Interviewer: An arginine juts from a helix of our target, archaeal GMP synthase [glutamine-hydrolyzing] subunit A, and faces a 66-residue minibinder.

The target sequence is: MRELKILVVNNYGQFCHLIHRAVRDLDMDTKIIPNVTPIEDILAEEPDGLILSGGPEMERAGLCFDYVREIDIPILGICLGHQAIALAYGGHVHSGKKGGYAEIEIEVIEEDDILRGLGPKITVWASHADEVAILPEGFIHLARSDICEIEAMRHPTKPIYGVQWHPEVSHTKKGDELLTNFFEVCDRY

The starting binder is: MSLEEKLEKLKERDPDLYELMMAFTEAFTNPKSKYTDEEIFEIQQAISKRASNEDLDLLEEYMLSQ

Predicted structure:
């Protein structure tokens, strides 16, 4: 796989720097950018993919809705980024009854692209109060858990993916494999 | 080595990084903290530039313990 340029969009999440470390340690050209970076400036970087970080609240997601709707390269949304993708495409987000915290077990429903080779179950780190309640129309349901039905999803035709857990946190099993699968999507796009 | 011992060794070795890590953790664990989005971004950038992988592991351990 060639060295890809991956931009990490910072939604002010506590783990954004771990996304950057994970991408860098997988030998990609990467940097963290503000979530208010104009789309023209993003496109001028000629990135091969975007990763949208977690964050404390959707109201502070900046221009992420515009990025997801308008930028035509692969996008991976993590935690709040996953929820922003759902909202941008007509899904719904709500507060989970208990949220998701600490290690949980993910059931892989569909190994399509980013979850290839990760099933049938993986242990991951969850850190979220909110969850995607309604999958956007046409989106493909990729994973679930006992605490959160929509743990992963993708757009039916665009290379846009979301995961509710944190692949960048050391407690998550196979986090690097998930990121590598996303890079393969970026490399062939 | 305990988390407390690791933090003390970091403080002795690199007090500026230690202070950045404490401020960053406070921004996410203290509901009364008043860091702006730009301040959080700048602190996180400074950590990313300065921290070794071992320092980032320590930051992760500390934040998850709070």
């Amino acid at each position: 796989m060639r060295e890809l340029k991956i931009l990490v969009v910072n939604n002010y999440g506590q783990f954004c720097h771990l996304i950057h470390r994970a991408v860098r340690d997988l030998d990609m050209d990467t940097k963290i950018i503000p979530n208010v970076t104009p789309i023209e400036d993003i496109l001028a970087e000629e990135p091969d993919g975007l990763i949208l970080s977690g964050g404390p609240e959707m109201e502070r997601a900046g221009l992420c809705f515009d990025y997801v709707r308008e930028i035509d390269i692969p996008i991976l949304g993590i935690c709040l980024g996953h929820q922003a993708i759902a909202l941008a495409y007509g899904g719904h987000v709500h507060s989970g009854k208990k949220g998701g915290y600490a290690e949980i077990e993910i059931e892989v429903i569909e190994e399509d692209d980013i979850l290839r080779g990760l099933g049938p179950k993986i242990t991951v780190w969850a850190s979220h109060a909110d969850e995607v309640a309604i999958l956007p129309e046409g989106f493909i349901h990729l994973a679930r858990s006992d605490i959160c039905e929509i743990e992963a999803m993708r757009h039916p035709t665009k290379p846009i993916y979301g995961v509710q857990w944190h692949p960048e946190v050391s407690h998550t099993k196979k986090g690097d494999e998930l990121l590598t699968n996303f890079f393969e999507v970026c490399d062939r796009y | 080595m305990s988390l407390e011992e690791k933090l003390e060794k970091l403080k002795e070795r690199d007090p500026d990084l230690y202070e950045l890590m404490m401020a960053f953790t406070e921004a996410f664990t203290n509901p009364k903290s008043k860091y702006t989005d730009e301040e959080i971004f700048e602190i996180q950038q400074a950590i990313s530039k300065r921290a070794s992988n071992e320092d980032l592991d320590l930051l992760e351990e500390y934040m998850l313990s709070q």

How do they meet?

Designer: That arginine, target Arg21, lies against the binder's fourth helix, while the second and third helices reach neighbouring target residues. All structures and binding effects here are computed rather than measured, and may be mistaken.

Interviewer: The start is our incumbent, and its Glu60, on helix four, forms a salt bridge with target Arg21, hydrogen-bonds to Ser170 and rests against Leu18 and Val169. Does Glu60Phe enhance affinity?

Designer: No, predicted affinity is greatly diminished, and no reliable pose emerges. A phenyl ring can supply neither the charge nor the hydrogen bonds, which may explain the loss.

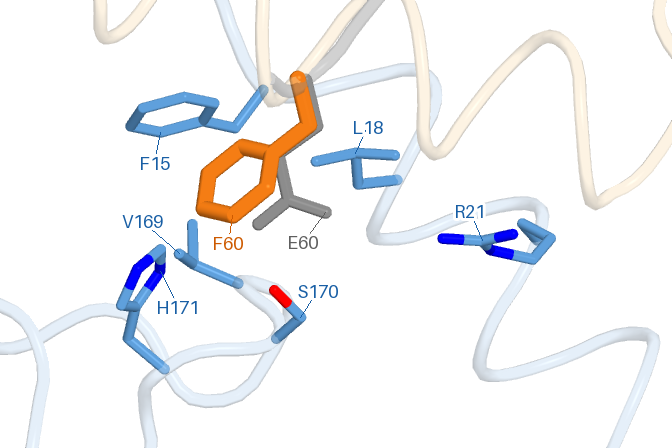
Glu60Phe overlaid on the earlier pose, with the old side chain gray, the new one orange and target residues, including Arg21 and Ser170, blue. Only one of the repeated predictions is pictured each time, with dashes for its possible hydrogen bonds; the description keeps to bonds found in a majority of the models.

Interviewer: Binder Ser48, on helix three, only grazes target His17, His20 and Ile32. Which way, if any, does Ser48Trp move binding?

Designer: Downward, in the prediction. The binder's placement becomes uncertain, perhaps because this gap cannot comfortably hold a large ring.

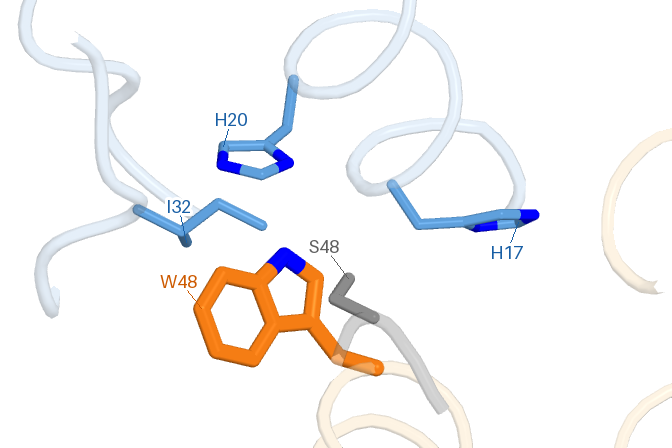
Ser48Trp beside target His17, His20 and Ile32.

Interviewer: Is Glu60Thr, replacing the glutamate that links target Arg21 and Ser170, likely to hurt the interaction?

Designer: Yes, it is predicted to hurt, and there is no dependable pose. Threonine can hydrogen-bond, but it is uncharged and probably too short to reach the same partners.

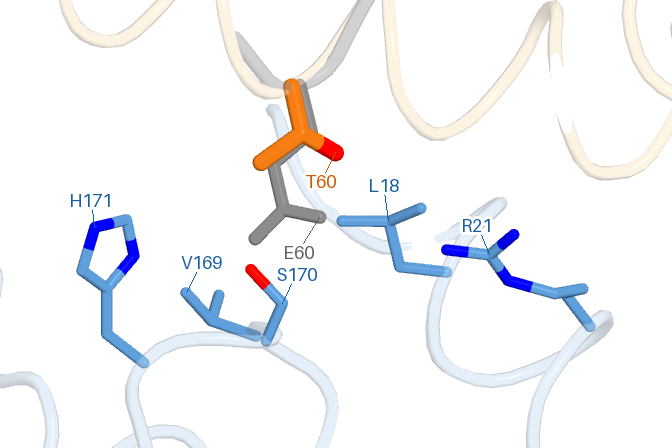
Glu60Thr overlaid on the earlier pose, near target Leu18, Arg21 and Ser170.

Interviewer: Binder Asn53, on helix four, lies against target Arg21 and hydrogen-bonds to Arg24 and Asp25. What is the impact of Asn53Glu?

Designer: Computed binding strength decreases, with the new contacts unresolved. A neutral amide can serve both a positive and a negative neighbour, whereas an acid may repel target Asp25.

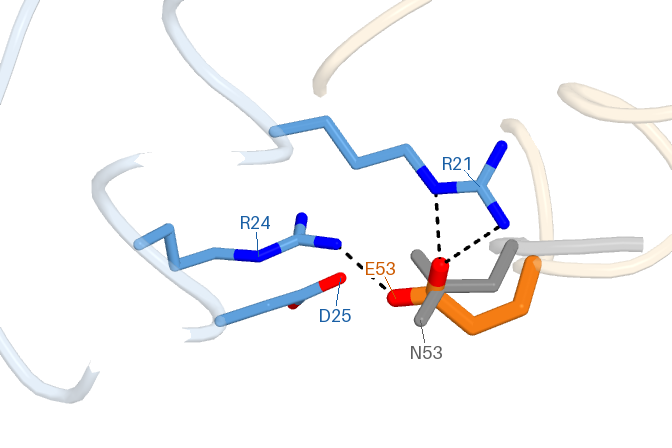
Asn53Glu with target Arg21, Arg24 and Asp25.

Interviewer: Further along that helix, Leu64 nestles against target Phe15 and Trp125. Does the Leu64Ser candidate show enhanced affinity?

Designer: No, modelled affinity is diminished, and the binder finds no convincing position. Small, polar serine presumably leaves those aromatic rings without a hydrophobic partner.

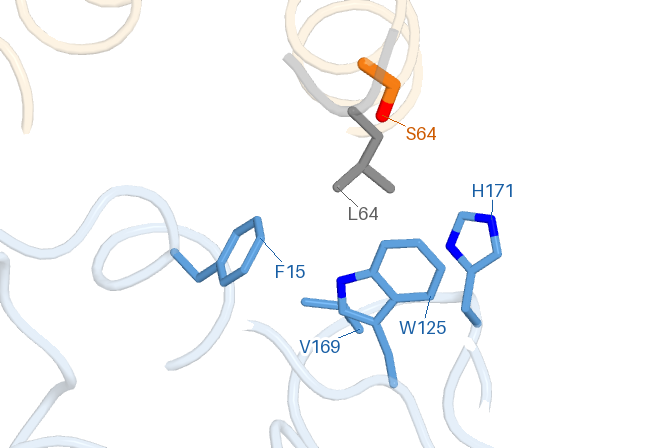
Leu64Ser near target Phe15 and Trp125.

Interviewer: Glu60Ser puts a hydroxyl in place of the carboxylate that meets target Arg21 and Ser170. Where does binding go?

Designer: Sharply downward, by prediction, with no trustworthy pose. Neither a ring nor a short hydroxyl side chain substitutes for glutamate, suggesting that this position needs its reach and its carboxylate.

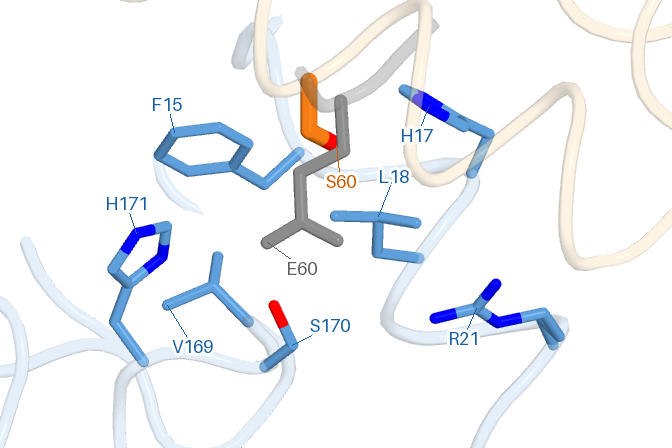
Glu60Ser among target Leu18, Arg21, Val169 and Ser170.

Interviewer: Would Asn53Trp, removing the amide bonded to target Arg24 and Asp25, harm the interaction?

Designer: Yes, the expected harm is large. No clear arrangement emerges, but a bulky indole seems unlikely to reproduce asparagine's compact hydrogen bonding among charged residues.

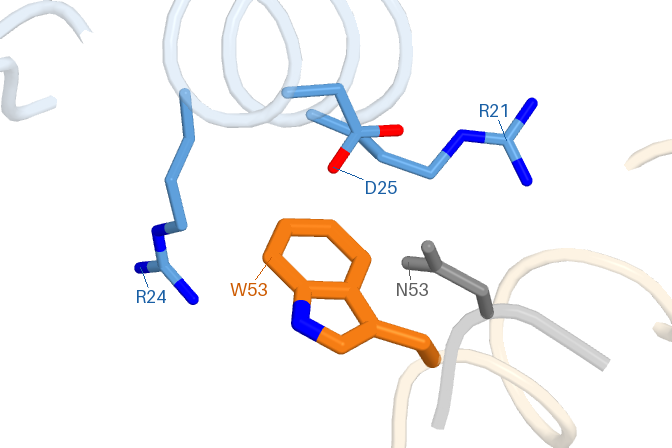
Asn53Trp facing target Arg21, Arg24 and Asp25.

Interviewer: Binder Gln44, on helix three, leans on target His17 and hydrogen-bonds to it, to Asn10 and to the Gly13 backbone. Identify the impact of Gln44Asp.

Designer: Predicted binding strength increases, and this candidate becomes the incumbent. Aspartate keeps the bonds to target Asn10 and His17, giving up the Gly13 bond and the packing against His17. Binder Ile40 now meets target Tyr12. The shorter side chain may let the helix settle more snugly while still accepting hydrogen bonds.

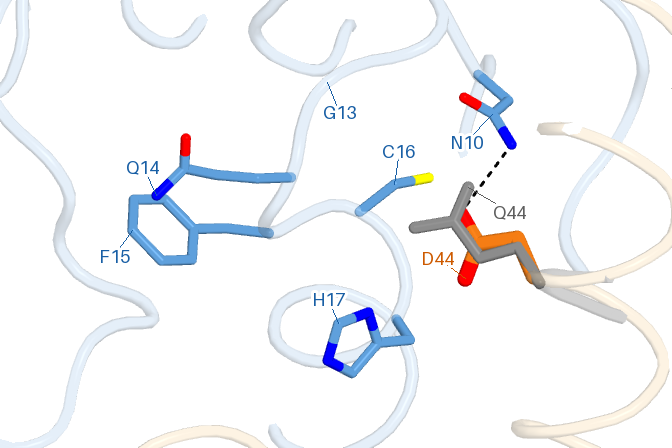
Gln44Asp with target Asn10, Gly13 and His17.

Interviewer: On the same helix, Phe41 covers target Asn10, Ile32, Ile33 and Pro34. Does Phe41Asp improve affinity over the new incumbent?

Designer: No, computed affinity falls steeply, and the pose is uncertain. Pressing a charge against this largely nonpolar patch probably strips water from it without enough compensation.

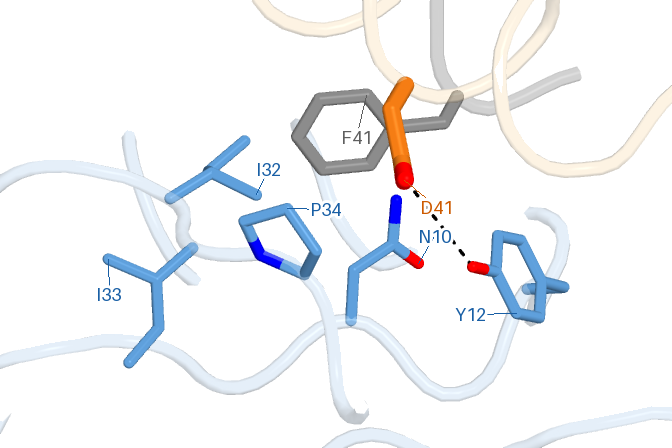
Phe41Asp beside target Asn10, Ile32, Ile33 and Pro34.

Interviewer: In what direction does Leu64Phe move binding, given the leucine's contact with target Phe15 and Trp125?

Designer: Upward, as modelled, so it joins Gln44Asp in the incumbent. Phenylalanine keeps both partners and also reaches target His171. Taken with the serine result, this suggests that the aromatic cluster rewards a broad hydrophobic surface.

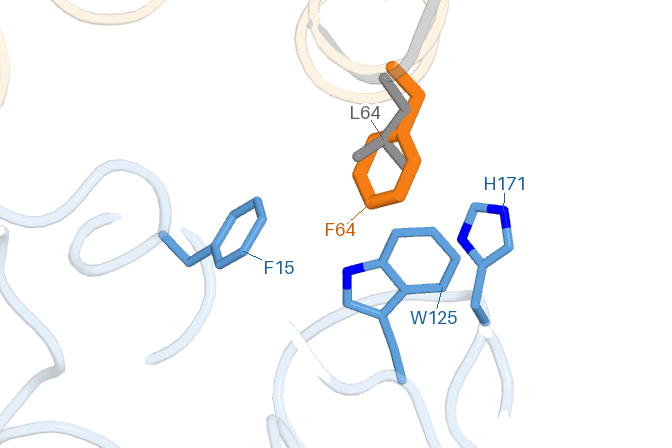
Leu64Phe with target Phe15, Trp125 and His171.

Interviewer: Binder Ser48 now brushes target His17, His20, Arg24 and Ile32. Is Ser48Tyr likely to hurt?

Designer: Yes, badly, according to the prediction. Tyrosine lies against target His20 and hydrogen-bonds to it, while binder Asp37 and Phe64 gain packing with target Arg60 and Val169, respectively. Those gains don't explain the loss, though both tyrosine and tryptophan point to a poor tolerance for bulk here.

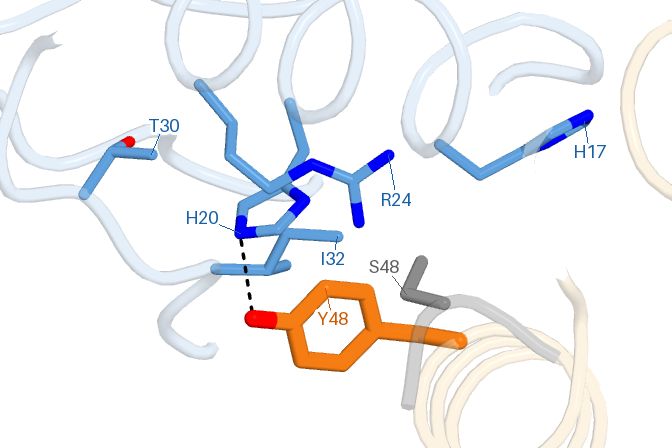
Ser48Tyr among target His17, His20, Arg24 and Ile32.

Interviewer: Binder Leu56, on helix four, rests against target Arg21. What does Leu56Phe do to binding strength?

Designer: Predicted strength decreases greatly. The ring touches both His17 and Arg21 on the target, and binder Ser48 meets target His20, but binder Asn53 loses its packing against Arg21. The larger side chain may disturb the fit around that arginine.

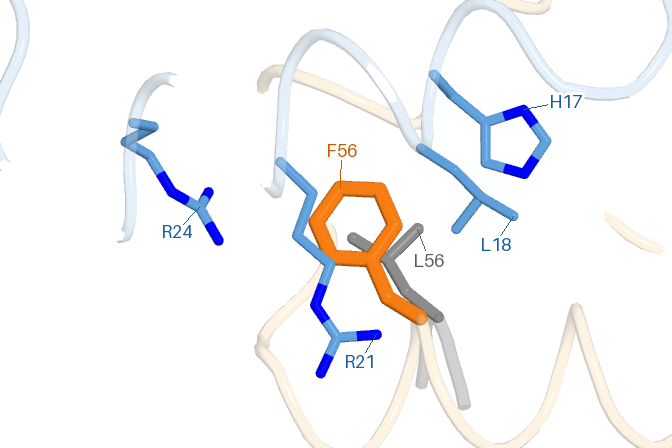
Leu56Phe near target His17 and Arg21.

Interviewer: Asn53Asp puts an acid where the amide bonds to target Arg24 and Asp25. Is affinity enhanced?

Designer: No, it is much diminished in the model. Aspartate forms salt bridges with target Arg21 and Arg24, but sits close to the negative Asp25. That repulsion may outweigh the bridges, which would also fit the glutamate result at this position.

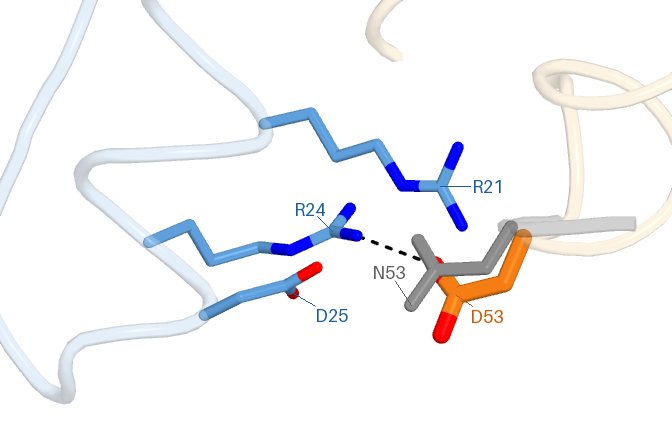
Asn53Asp beside target Arg21, Arg24 and Asp25.

Interviewer: Binder Asp57, also on helix four, makes a salt bridge with target Arg21. Which way does Asp57Gln take binding?

Designer: Far downward, by computation, leaving no credible pose. Neutral glutamine cannot pair charges with the arginine, which is the likely cost.

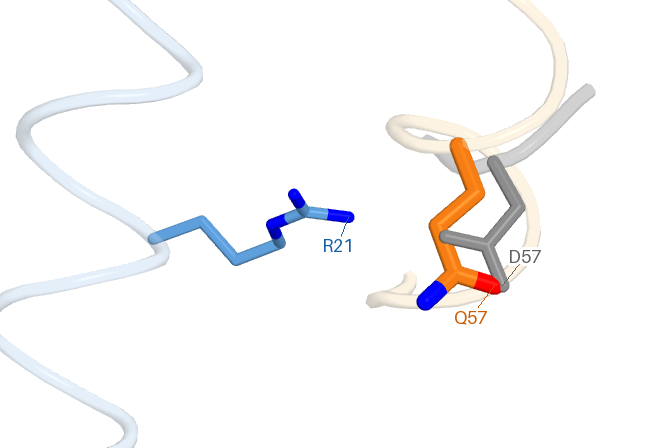
Asp57Gln with target Arg21.

Interviewer: On binder helix two, Phe28 lies across target Tyr12, Gly13 and Gln14. Is Phe28Val likely to weaken the interaction?

Designer: No, it is predicted to help, and the incumbent takes it on. Valine touches only target Gln14, but binder Met63 gains contact with target Phe15, and binder Phe41 adds packing against target Ile32. Less bulk against this loop may let the rest of the interface seat better.

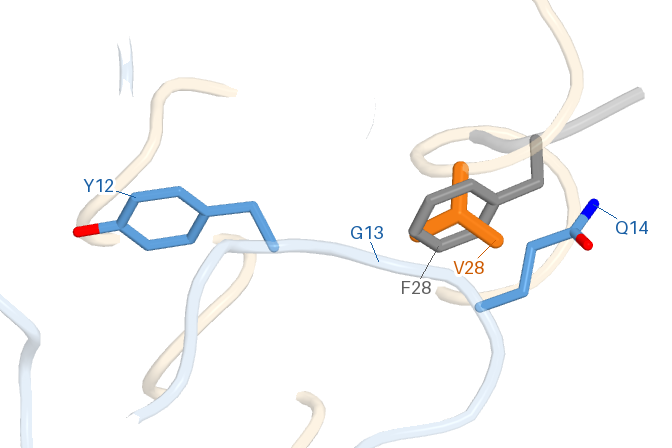
Phe28Val alongside target Tyr12, Gly13 and Gln14.

Interviewer: Phe41Asn replaces the ring over target Asn10, Ile32, Ile33 and Pro34. What is its impact?

Designer: Expected binding strength is about the same, so the incumbent keeps phenylalanine. Asparagine hydrogen-bonds to target Asn10 and retains contact with Pro34, while binder Gln45 covers target Ile32. These may offset the lost ring, implying that aspartate's trouble here is more its charge than its size.

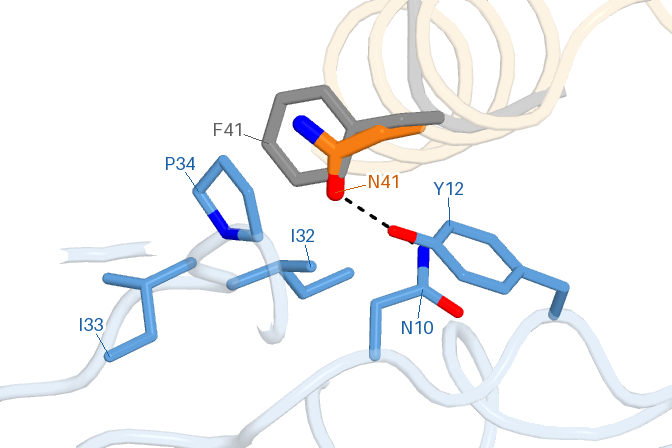
Phe41Asn near target Asn10, Ile32 and Pro34.

Interviewer: In the incumbent, Gln45 on helix three hardly reaches target Ile32. Does Gln45Asn give enhanced affinity?

Designer: Yes, predicted affinity is enhanced, and the edit is kept. Asparagine also just skims target Ile32, so its own contacts don't explain the gain. Binder Leu56 newly meets target His17, possibly reflecting a small shift in fit.

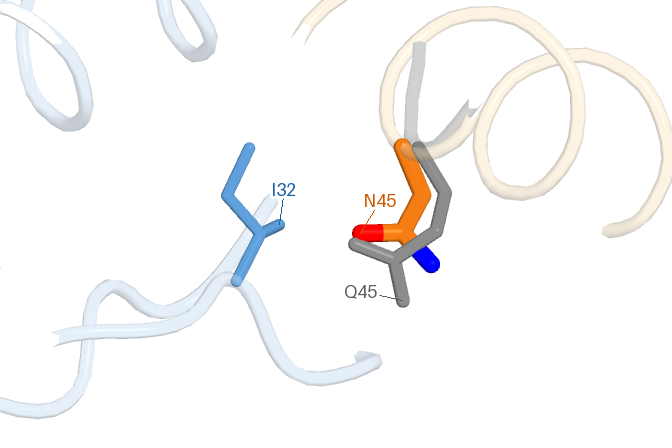
Gln45Asn beside target Ile32.

Interviewer: Which candidate is best overall?

Designer: Phe28Val + Gln44Asp + Gln45Asn + Leu64Phe. It is predicted to bind far better than the start, and its interface is modelled with confidence.

Its sequence is: MSLEEKLEKLKERDPDLYELMMAFTEAVTNPKSKYTDEEIFEIDNAISKRASNEDLDLLEEYMFSQ

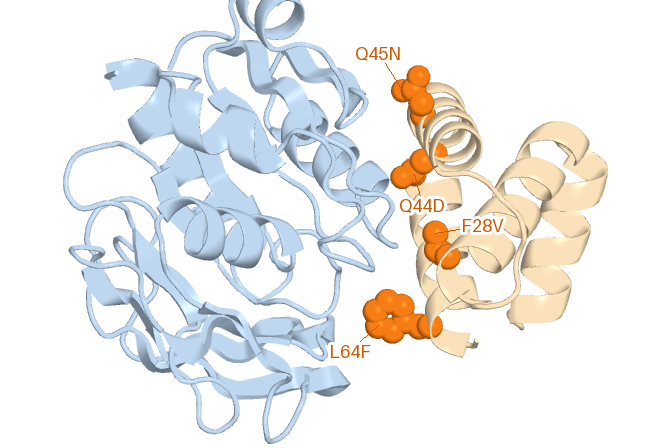
The final complex, with the target pale blue, the binder pale orange and side chains that differ from the start as orange spheres.

Interviewer: What does this target want from a binder?

Designer: On binder helix four, the predictions favor a precise arrangement around target Arg21: negative Asp57 to pair with it, Leu56 to lie against it, and neutral Asn53 to span target Arg24 and Asp25. Binder Glu60 beats every replacement tried, although in the final model it holds target Ser170 and Leu18 without the Arg21 salt bridge. Binder position 64 does best with an aromatic ring against target Phe15, Trp125 and His171.

Elsewhere on the binder, they mostly favor compact side chains: aspartate at 44 to bond with target Asn10 and His17, valine at 28, asparagine at 45 and serine at 48. Position 41 accepts phenylalanine or asparagine. They disfavor aromatic bulk at 48, 53, 56 and 60, an acid at 41 or 53, serine at 64, and loss of the carboxylate at 57 or 60. Extra contacts alone are a poor guide, since several candidates gain them and still lose predicted affinity.